# A nanobody against PaaD

The target is the phenylacetic acid degradation protein PaaD from a Rhodospirillaceae bacterium.

Target sequence: MNSTETAKKVASKILERDKTCRSMGICLEYINEGTATLSLEIKEQHVNGHGICHGGIIFTLSDSAFAFACNSRNAASVAQHASVTFIKPADLGDKLFATAKEISLVKRNGIYDVTVTNQNANVIAEFRGYSRTIKGPVLKEN

Starting nanobody, numbered sequentially along the chain: DVQLQASGGGSVQAGGSLRLSCVASQNILDLIAMGWYRQVPGSQRERVALIIASNKFYAGSVEGRFTISRDNAKNSIYLQMNNLKPEDSAVYYCRALLGRHYWGQGTQVTVSS

A model of the two together, with the target as the first chain:
Amino acid sequence: MNSTETAKKVASKILERDKTCRSMGICLEYINEGTATLSLEIKEQHVNGHGICHGGIIFTLSDSAFAFACNSRNAASVAQHASVTFIKPADLGDKLFATAKEISLVKRNGIYDVTVTNQNANVIAEFRGYSRTIKGPVLKEN
Amino acid sequence: DVQLQASGGGSVQAGGSLRLSCVASQNILDLIAMGWYRQVPGSQRERVALIIASNKFYAGSVEGRFTISRDNAKNSIYLQMNNLKPEDSAVYYCRALLGRHYWGQGTQVTVSS
Repeated sequence: MNSTETAKKVASKILERDKTCRSMGICLEYINEGTATLSLEIKEQHVNGHGICHGGIIFTLSDSAFAFACNSRNAASVAQHASVTFIKPADLGDKLFATAKEISLVKRNGIYDVTVTNQNANVIAEFRGYSRTIKGPVLKEN
Repeated sequence: DVQLQASGGGSVQAGGSLRLSCVASQNILDLIAMGWYRQVPGSQRERVALIIASNKFYAGSVEGRFTISRDNAKNSIYLQMNNLKPEDSAVYYCRALLGRHYWGQGTQVTVSS
């Protein structure tokens, strides 16, 4: 099974079990080894009283993209640290895209950058995640 | 640096068609976004069409007439422009996002009445 097929199978398994992504409306757009793109349409449940998307929603979208990317090699991985910088507000009706890219992977420690854009390709946020590989694969043997 | 080479501009009568091409110097799967913008003298560049992942977005003035597509094997995107109008006359620019925005050289599209 090549690296792209592995990444797709891992992503499918994670999506099957991830109730947070499902309940928030987060969708998988693209997956490959070390990279993932997720999307979210900003609706009333995501915004504050001024129609501005809560930063925590943007963080969750980014963290989800990071999780798909860092698990894409079938080496189960968890977040150890993450940071986000909010650059531009997101508004009701926006469609956000979070693209995670692997920056480095040394032994059990990975670093991933996530860029969040809207439908106009304006940057909304920048996020960096630090992952740690744990015991076991994501996909269990049949 | 991402280098973008745009081509396919030219002159056409109203109602005609043109296809623009843009080739990127690196794998377009590594780019966050790619698309087409246009500019008439004295105005700012305006978005015409974008691809982000597999999603396509169009300016209202071109929706239904223009189609953006990509060919990952050729590291290229295309803009098929149908039913062209004189107001579509502009310099068209290819744009990519990776860390920062990169622009190709413009290609002139001229639509005569």

Every structure and every change in binding described here comes from computation, and none has been measured.

## CDR2 and its neighbors

Step 1. The binder's I52, in CDR2, rests against target F97, Q119 and A121, while its L98, in CDR3, only grazes target K101. What happens with I52F and L98G together?

Result: Computed binding goes down sharply, and the variant has no reliable placement on the target. A ring may be too bulky at 52, or glycine may loosen CDR3. The starting design remains the parent, the best so far on which each step builds.

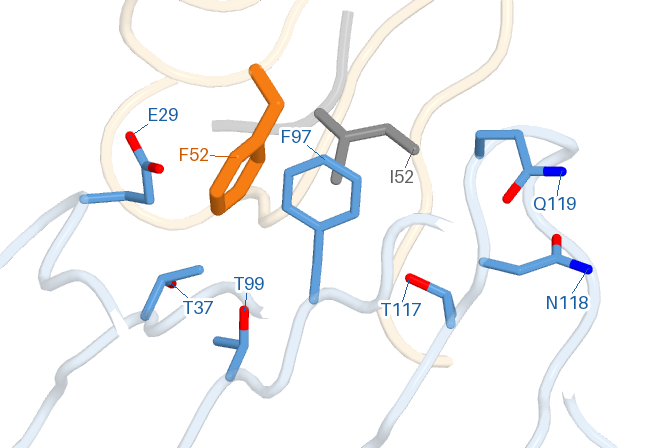
I52F near target F97, T117 and Q119, with the old side chain gray, the new one orange and target residues blue. Only one of the repeated predictions is pictured each time, with dashes for its possible hydrogen bonds; some don't hold up in repeat predictions, and the text doesn't count them.

Step 2. The binder's F57, also in CDR2, lies against target F97 and Q119. What does adding a hydroxyl through F57Y do?

Result: The variant is predicted to bind worse, and its position is uncertain. The hydroxyl may lack room or a hydrogen-bond partner. The parent keeps F57.

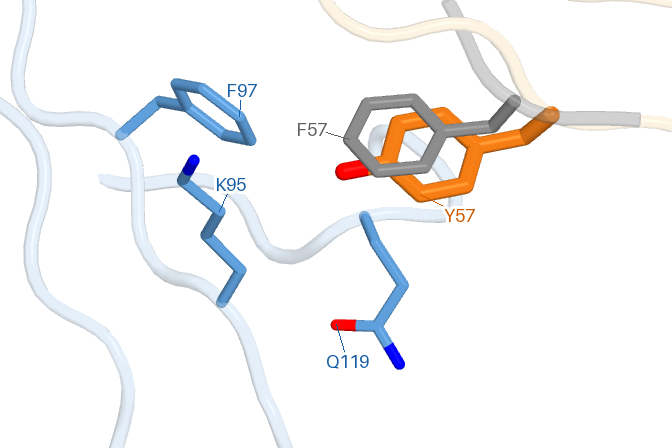
F57Y with target K95, F97 and Q119.

Step 3. The binder's A33, in CDR1, brushes target A121, which I52 contacts along with target F97 and Q119. How does the pair A33G and I52Q fare?

Result: Computed binding goes down, with no dependable pose, and neither swap is kept. Glutamine brings a polar amide to a partly hydrophobic contact, though added flexibility at 33 could also be responsible.

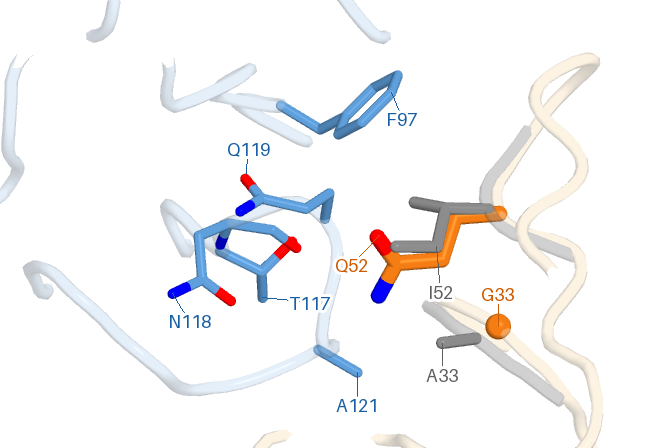
I52Q and A33G laid onto the parent's pose, near target F97, Q119 and A121.

Step 4. The binder's L29, in CDR1, makes only glancing contact with target Y30 and K101, and F57 meets target F97 and Q119. What follows from L29G with F57W?

Result: This pair is predicted to bind much worse and is dropped. No clear binding mode emerges. Tryptophan may outgrow the space at 57, but the loss of the leucine could matter too.

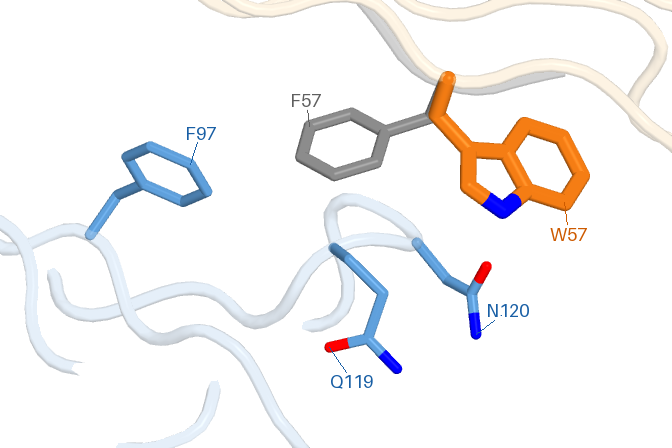
F57W laid onto the parent's pose, beside target F97, Q119 and N120.

Step 5. The binder's L50, in CDR2, sits against target N120. What if L50G removes that side chain?

Result: Computed binding goes down steeply, and the model cannot settle on a placement. Glycine probably leaves a gap at the interface and gives the binder's strand less support. The parent is unchanged.

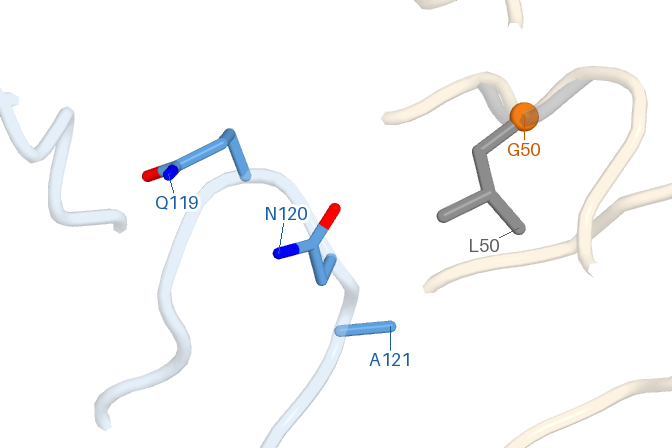
L50G laid onto the parent's pose, facing target Q119, N120 and A121.

Step 6. Binder L29 skims target Y30 and K101, and I52 contacts target F97, Q119 and A121. What do L29W and I52L do together?

Result: Much worse binding is predicted, without a trustworthy pose, so both are discarded. Leucine matches isoleucine in size but branches farther from the backbone, which may spoil the fit. The bulky tryptophan is an equally possible cause.

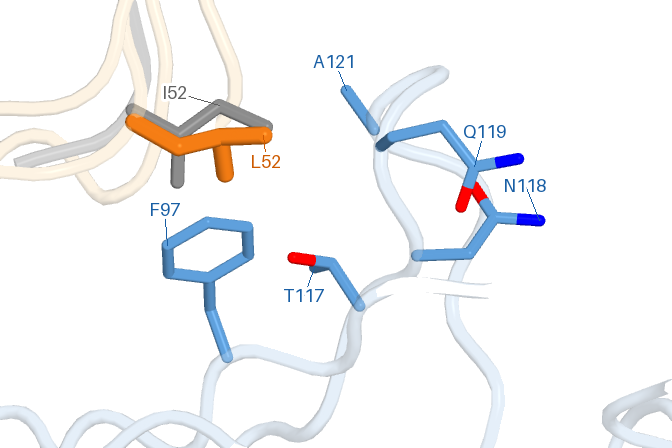
I52L with target F97, T117, Q119 and A121.

Step 7. Back at binder L50, which touches target N120, what comes of moving the side chain's branch with L50I?

Result: The design is predicted to bind much better and becomes the parent. I50 now lies against target A121 instead. Isoleucine branches at its beta carbon, which suits a strand and may present a better hydrophobic surface to the small alanine. Since size is unchanged, shape is the likely explanation.

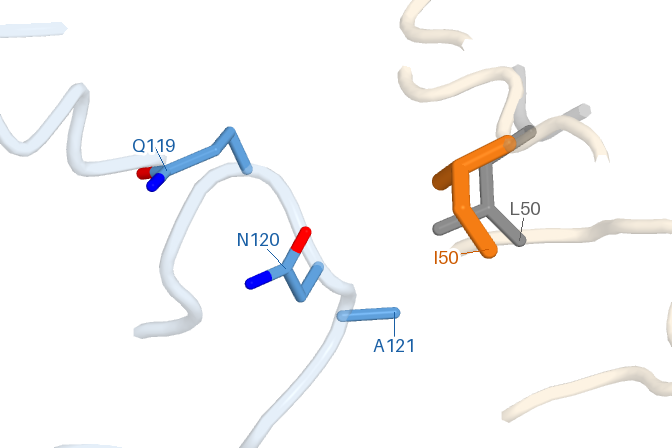
L50I beside target Q119, N120 and A121.

Step 8. In this parent, binder I52 contacts target F97 and Q119, and L29 still only brushes target Y30 and K101. How do L29Q and I52V perform?

Result: Computed binding goes down a long way, the pose is unresolved, and the parent stands. Valine keeps the beta branch but is a carbon smaller, so it may fall short of the target. The effect of glutamine at 29 cannot be separated from this.

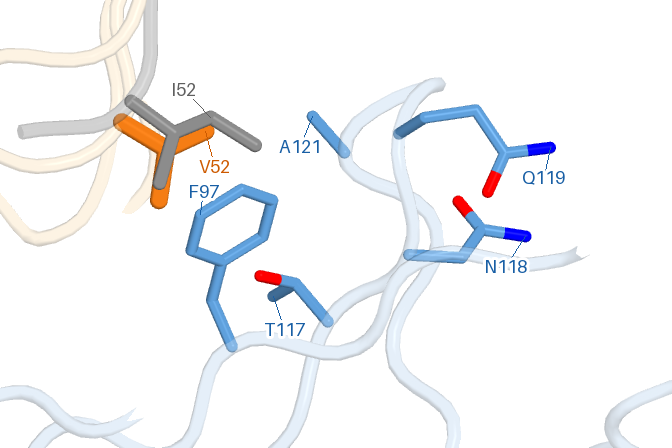
I52V near target F97, Q119 and A121.

Step 9. Binder F57 rests on target F97 and Q119, while binder L97, in CDR3, rests on target V123. What happens when F57L and L97Y remove one ring and add another?

Result: The pair is predicted to bind far worse, with no convincing placement, and is set aside. Leucine may cover target F97 poorly, and tyrosine may crowd target V123.

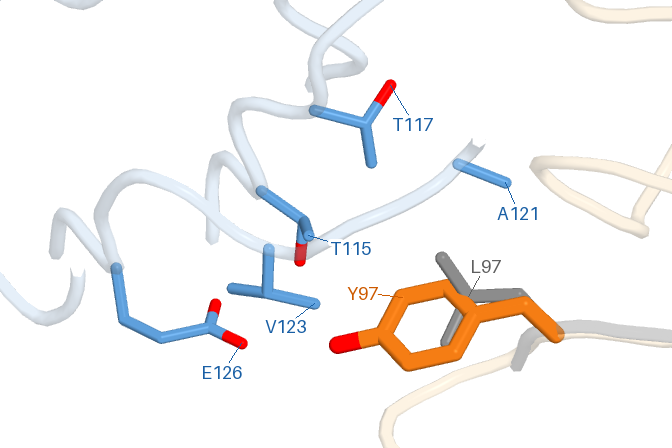
L97Y laid onto the parent's pose, near target T115, A121 and V123.

## The loops facing target E29, Y30 and T99

Step 10. The binder's N55, in CDR2, hydrogen-bonds to target E29 and K95 and touches target F97. What does N55H change?

Result: Computed binding goes up, and H55 joins I50 in the parent. Histidine keeps the bond to E29 and the contact with F97 but gives up the bond to K95. Binder I52 also regains contact with target A121. A flat, polar ring may suit a spot between a carboxylate and an aromatic side chain.

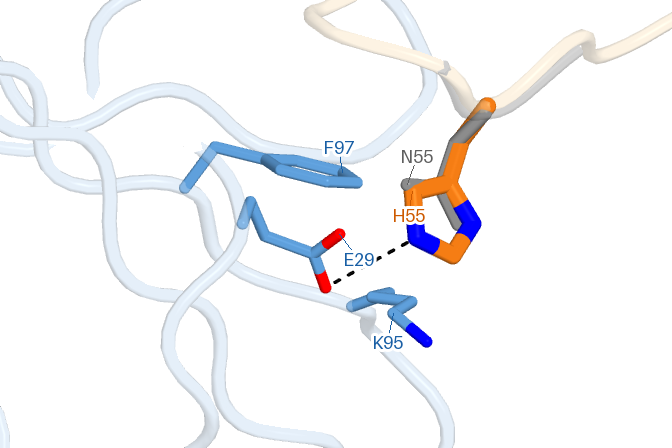
N55H with target E29, K95 and F97.

Step 11. The binder's I32, in CDR1, lies on target T99 and T115, while K56, in CDR2, has no lasting contact with the target. What is the effect of I32H with K56T?

Result: Better binding is predicted, and both swaps are carried forward. H32 nestles against target F97, A98, T99 and T117 and hydrogen-bonds to both threonines, while T56 stays clear of the target. Binder D30 trades a backbone hydrogen bond with target K101 for a bond to target Y30. Binder A53 meets target E29, and I52 loses target A121.

Histidine plausibly helps by pairing with threonine hydroxyls, which isoleucine's side chain cannot do, but a contribution from T56 is not excluded.

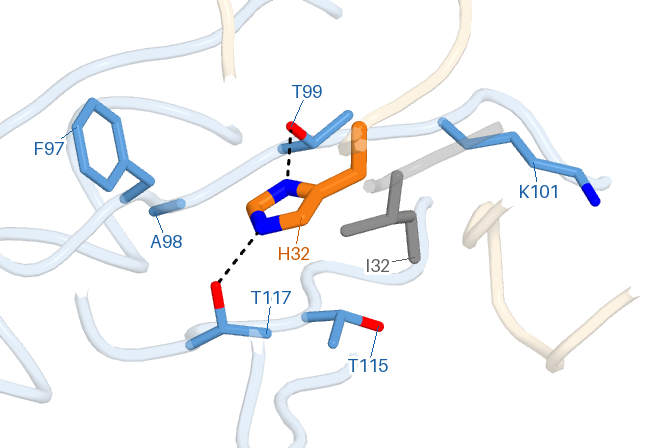
I32H among target F97, A98, T99, T115 and T117.

Step 12. Binder H32 now touches target F97 and A98 and bonds to target T99 and T117. How does a larger polar ring fare, in H32Y?

Result: Computed binding goes down, so H32 stays. Y32 loses those contacts and merely grazes target K101. Binder L31 picks up target Y30 and T35, and H55 touches target K95. Meanwhile, binder L29 and D30 let go of target Y30, and I52 leaves target Q119. Tyrosine seems too long for the site, shifting CDR1.

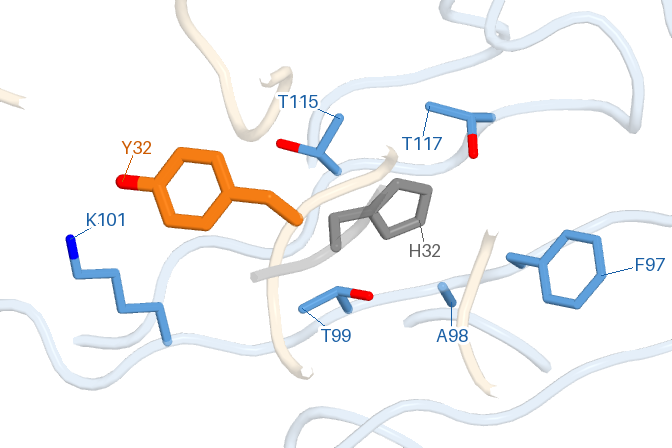
H32Y with target F97, T99, K101 and T117.

Step 13. The binder's N27, in CDR1, has only a faint contact with target Y30. What does the hydrophobic swap N27I do?

Result: It is predicted to bind worse and is not kept. I27 finds no stable partner, and binder I52 loses target Q119. The contacts do not explain this well, although asparagine may help shape the loop.

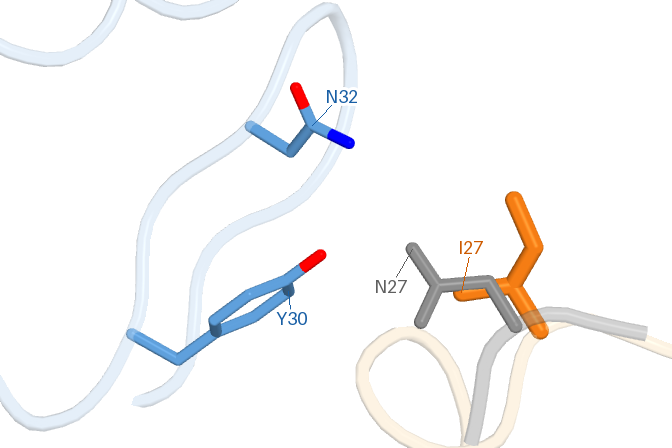
N27I near target Y30 and N32.

## The target's A121 and F97, and the rim around them

Step 14. Binder I50 lies against target A121. What happens with I50T, which is also beta-branched but smaller and polar?

Result: Computed binding goes down, and the parent retains I50. T50 only brushes target Q119, while binder I52 takes up contact with A121. Branching alone appears insufficient, and the position probably needs isoleucine's hydrophobic bulk as well.

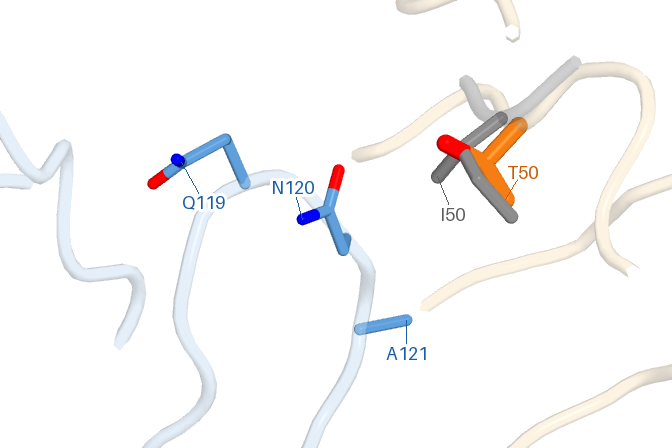
I50T facing target Q119, N120 and A121.

Step 15. Binder F57 still contacts target F97 and Q119. What does F57L do on its own?

Result: The variant is predicted to bind much worse, cannot be placed with confidence, and is dropped. This swap alone is therefore enough for a large loss. Leucine is hydrophobic too, so the flat aromatic face of phenylalanine is probably what counts.

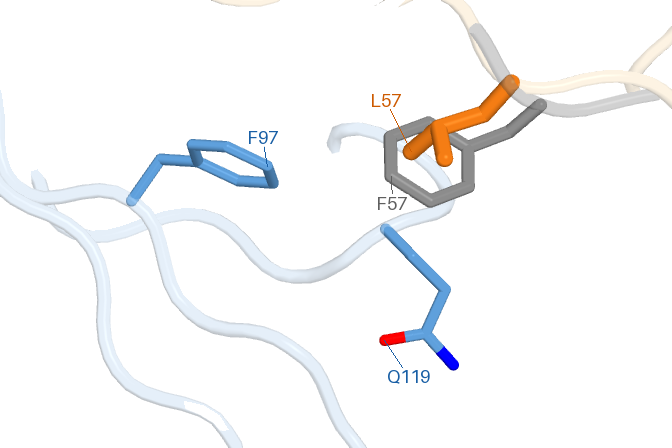
F57L beside target F97 and Q119.

Step 16. Binder I50 touches target A121, and F57 touches target F97 and Q119. What if I50F and F57T put a ring at the first position and take it from the second?

Result: Computed binding goes down heavily, no firm pose is found, and the parent stays. Losing the ring at 57 could be enough, as step 15 suggests, so this says little about phenylalanine at 50.

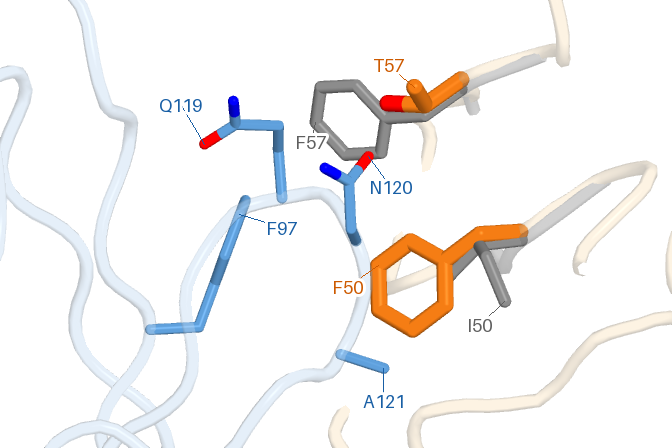
I50F and F57T laid onto the parent's pose, near target F97, Q119, N120 and A121.

Step 17. Binder L29 now rests on target Y30, while H55 bonds to target E29 and touches target F97. How does L29S fare alongside the reversion H55N?

Result: Computed binding is about the same, and the parent is retained. S29 still touches target Y30, and N55 contacts target E29 and F97 while recovering the bond to K95. Binder R95 gains a hydrogen bond to the backbone of target A121, and I52 loses target Q119. The swaps may offset each other, or histidine's advantage at 55 may depend on its surroundings.

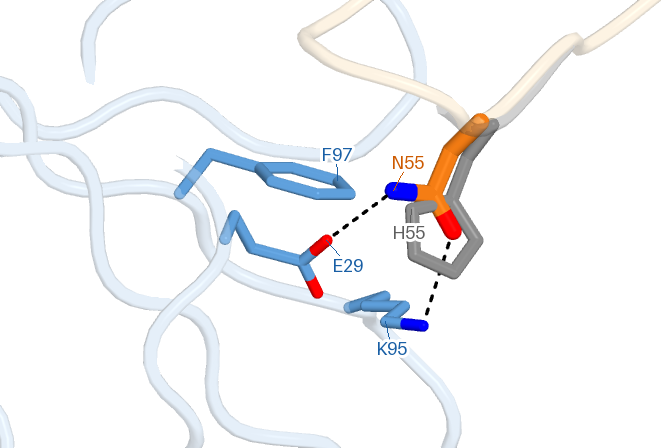
H55N with target E29, K95 and F97.

Step 18. Binder N27 skims target Y30, and G99, in CDR3, skims target T115. What comes of N27L with G99Q?

Result: The pair is predicted to bind worse and is not adopted. Q99 forms a hydrogen bond to target D113, while L27 has no persistent contact. As in step 13, a hydrophobic residue at 27 may be costly, or CDR3 may need glycine's flexibility. An added hydrogen bond does not guarantee a better design.

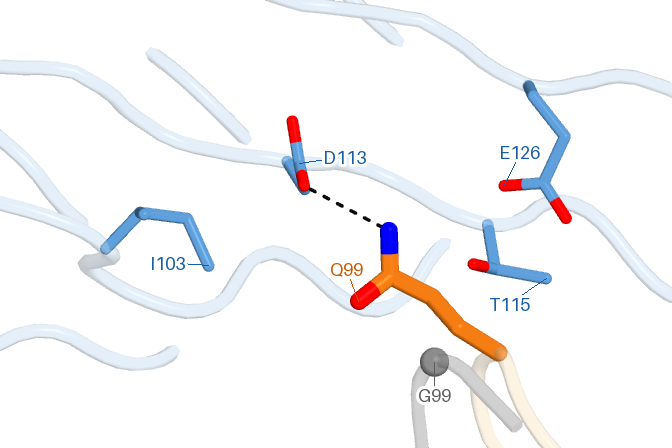
G99Q near target D113, T115 and E126.

## What the target wants

The best design is the one from step 11, carrying I32H, L50I, N55H and K56T. It is predicted to bind much better than the starting nanobody, and its interface is modelled with confidence.

Final sequence: DVQLQASGGGSVQAGGSLRLSCVASQNILDLHAMGWYRQVPGSQRERVAIIIASHTFYAGSVEGRFTISRDNAKNSIYLQMNNLKPEDSAVYYCRALLGRHYWGQGTQVTVSS

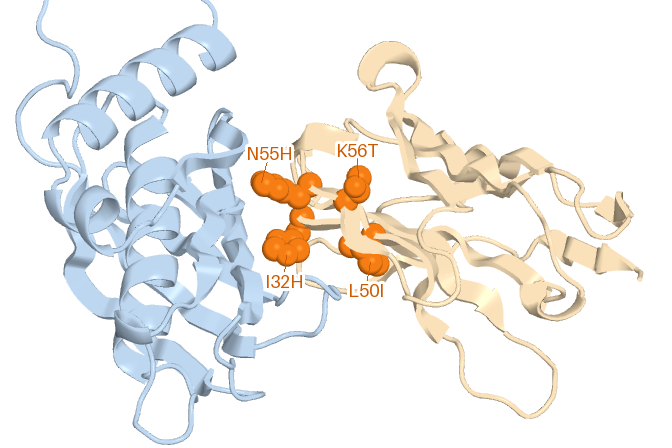
The final complex, with the target pale blue, the binder pale orange and the side chains that differ from the start as orange spheres.

The predictions favor a closely fitted hydrophobic patch in the binder's CDR2. Isoleucine at 50 meets target A121 and does better than leucine or threonine. Phenylalanine at 57 meets target F97 and Q119, where both tyrosine and leucine do worse. I52 shares those two partners and seems worth keeping, though it was only ever replaced alongside another swap.

Around this patch, the predictions favor compact polar side chains. Histidine at binder 32 bonds to target T99 and T117, and position 55 suits a hydrogen-bond donor for target E29, with the evidence leaning toward histidine over asparagine. In the final model, binder D30 also bonds to target Y30 and N32, and framework R47 to target N120. Binder L29, A53 and L98 rest on target Y30, E29 and K101, respectively.

On these predictions, the things to avoid in the binder are glycine at 50, any departure from phenylalanine at 57, a ring as long as tyrosine at 32, and hydrophobic replacements for N27.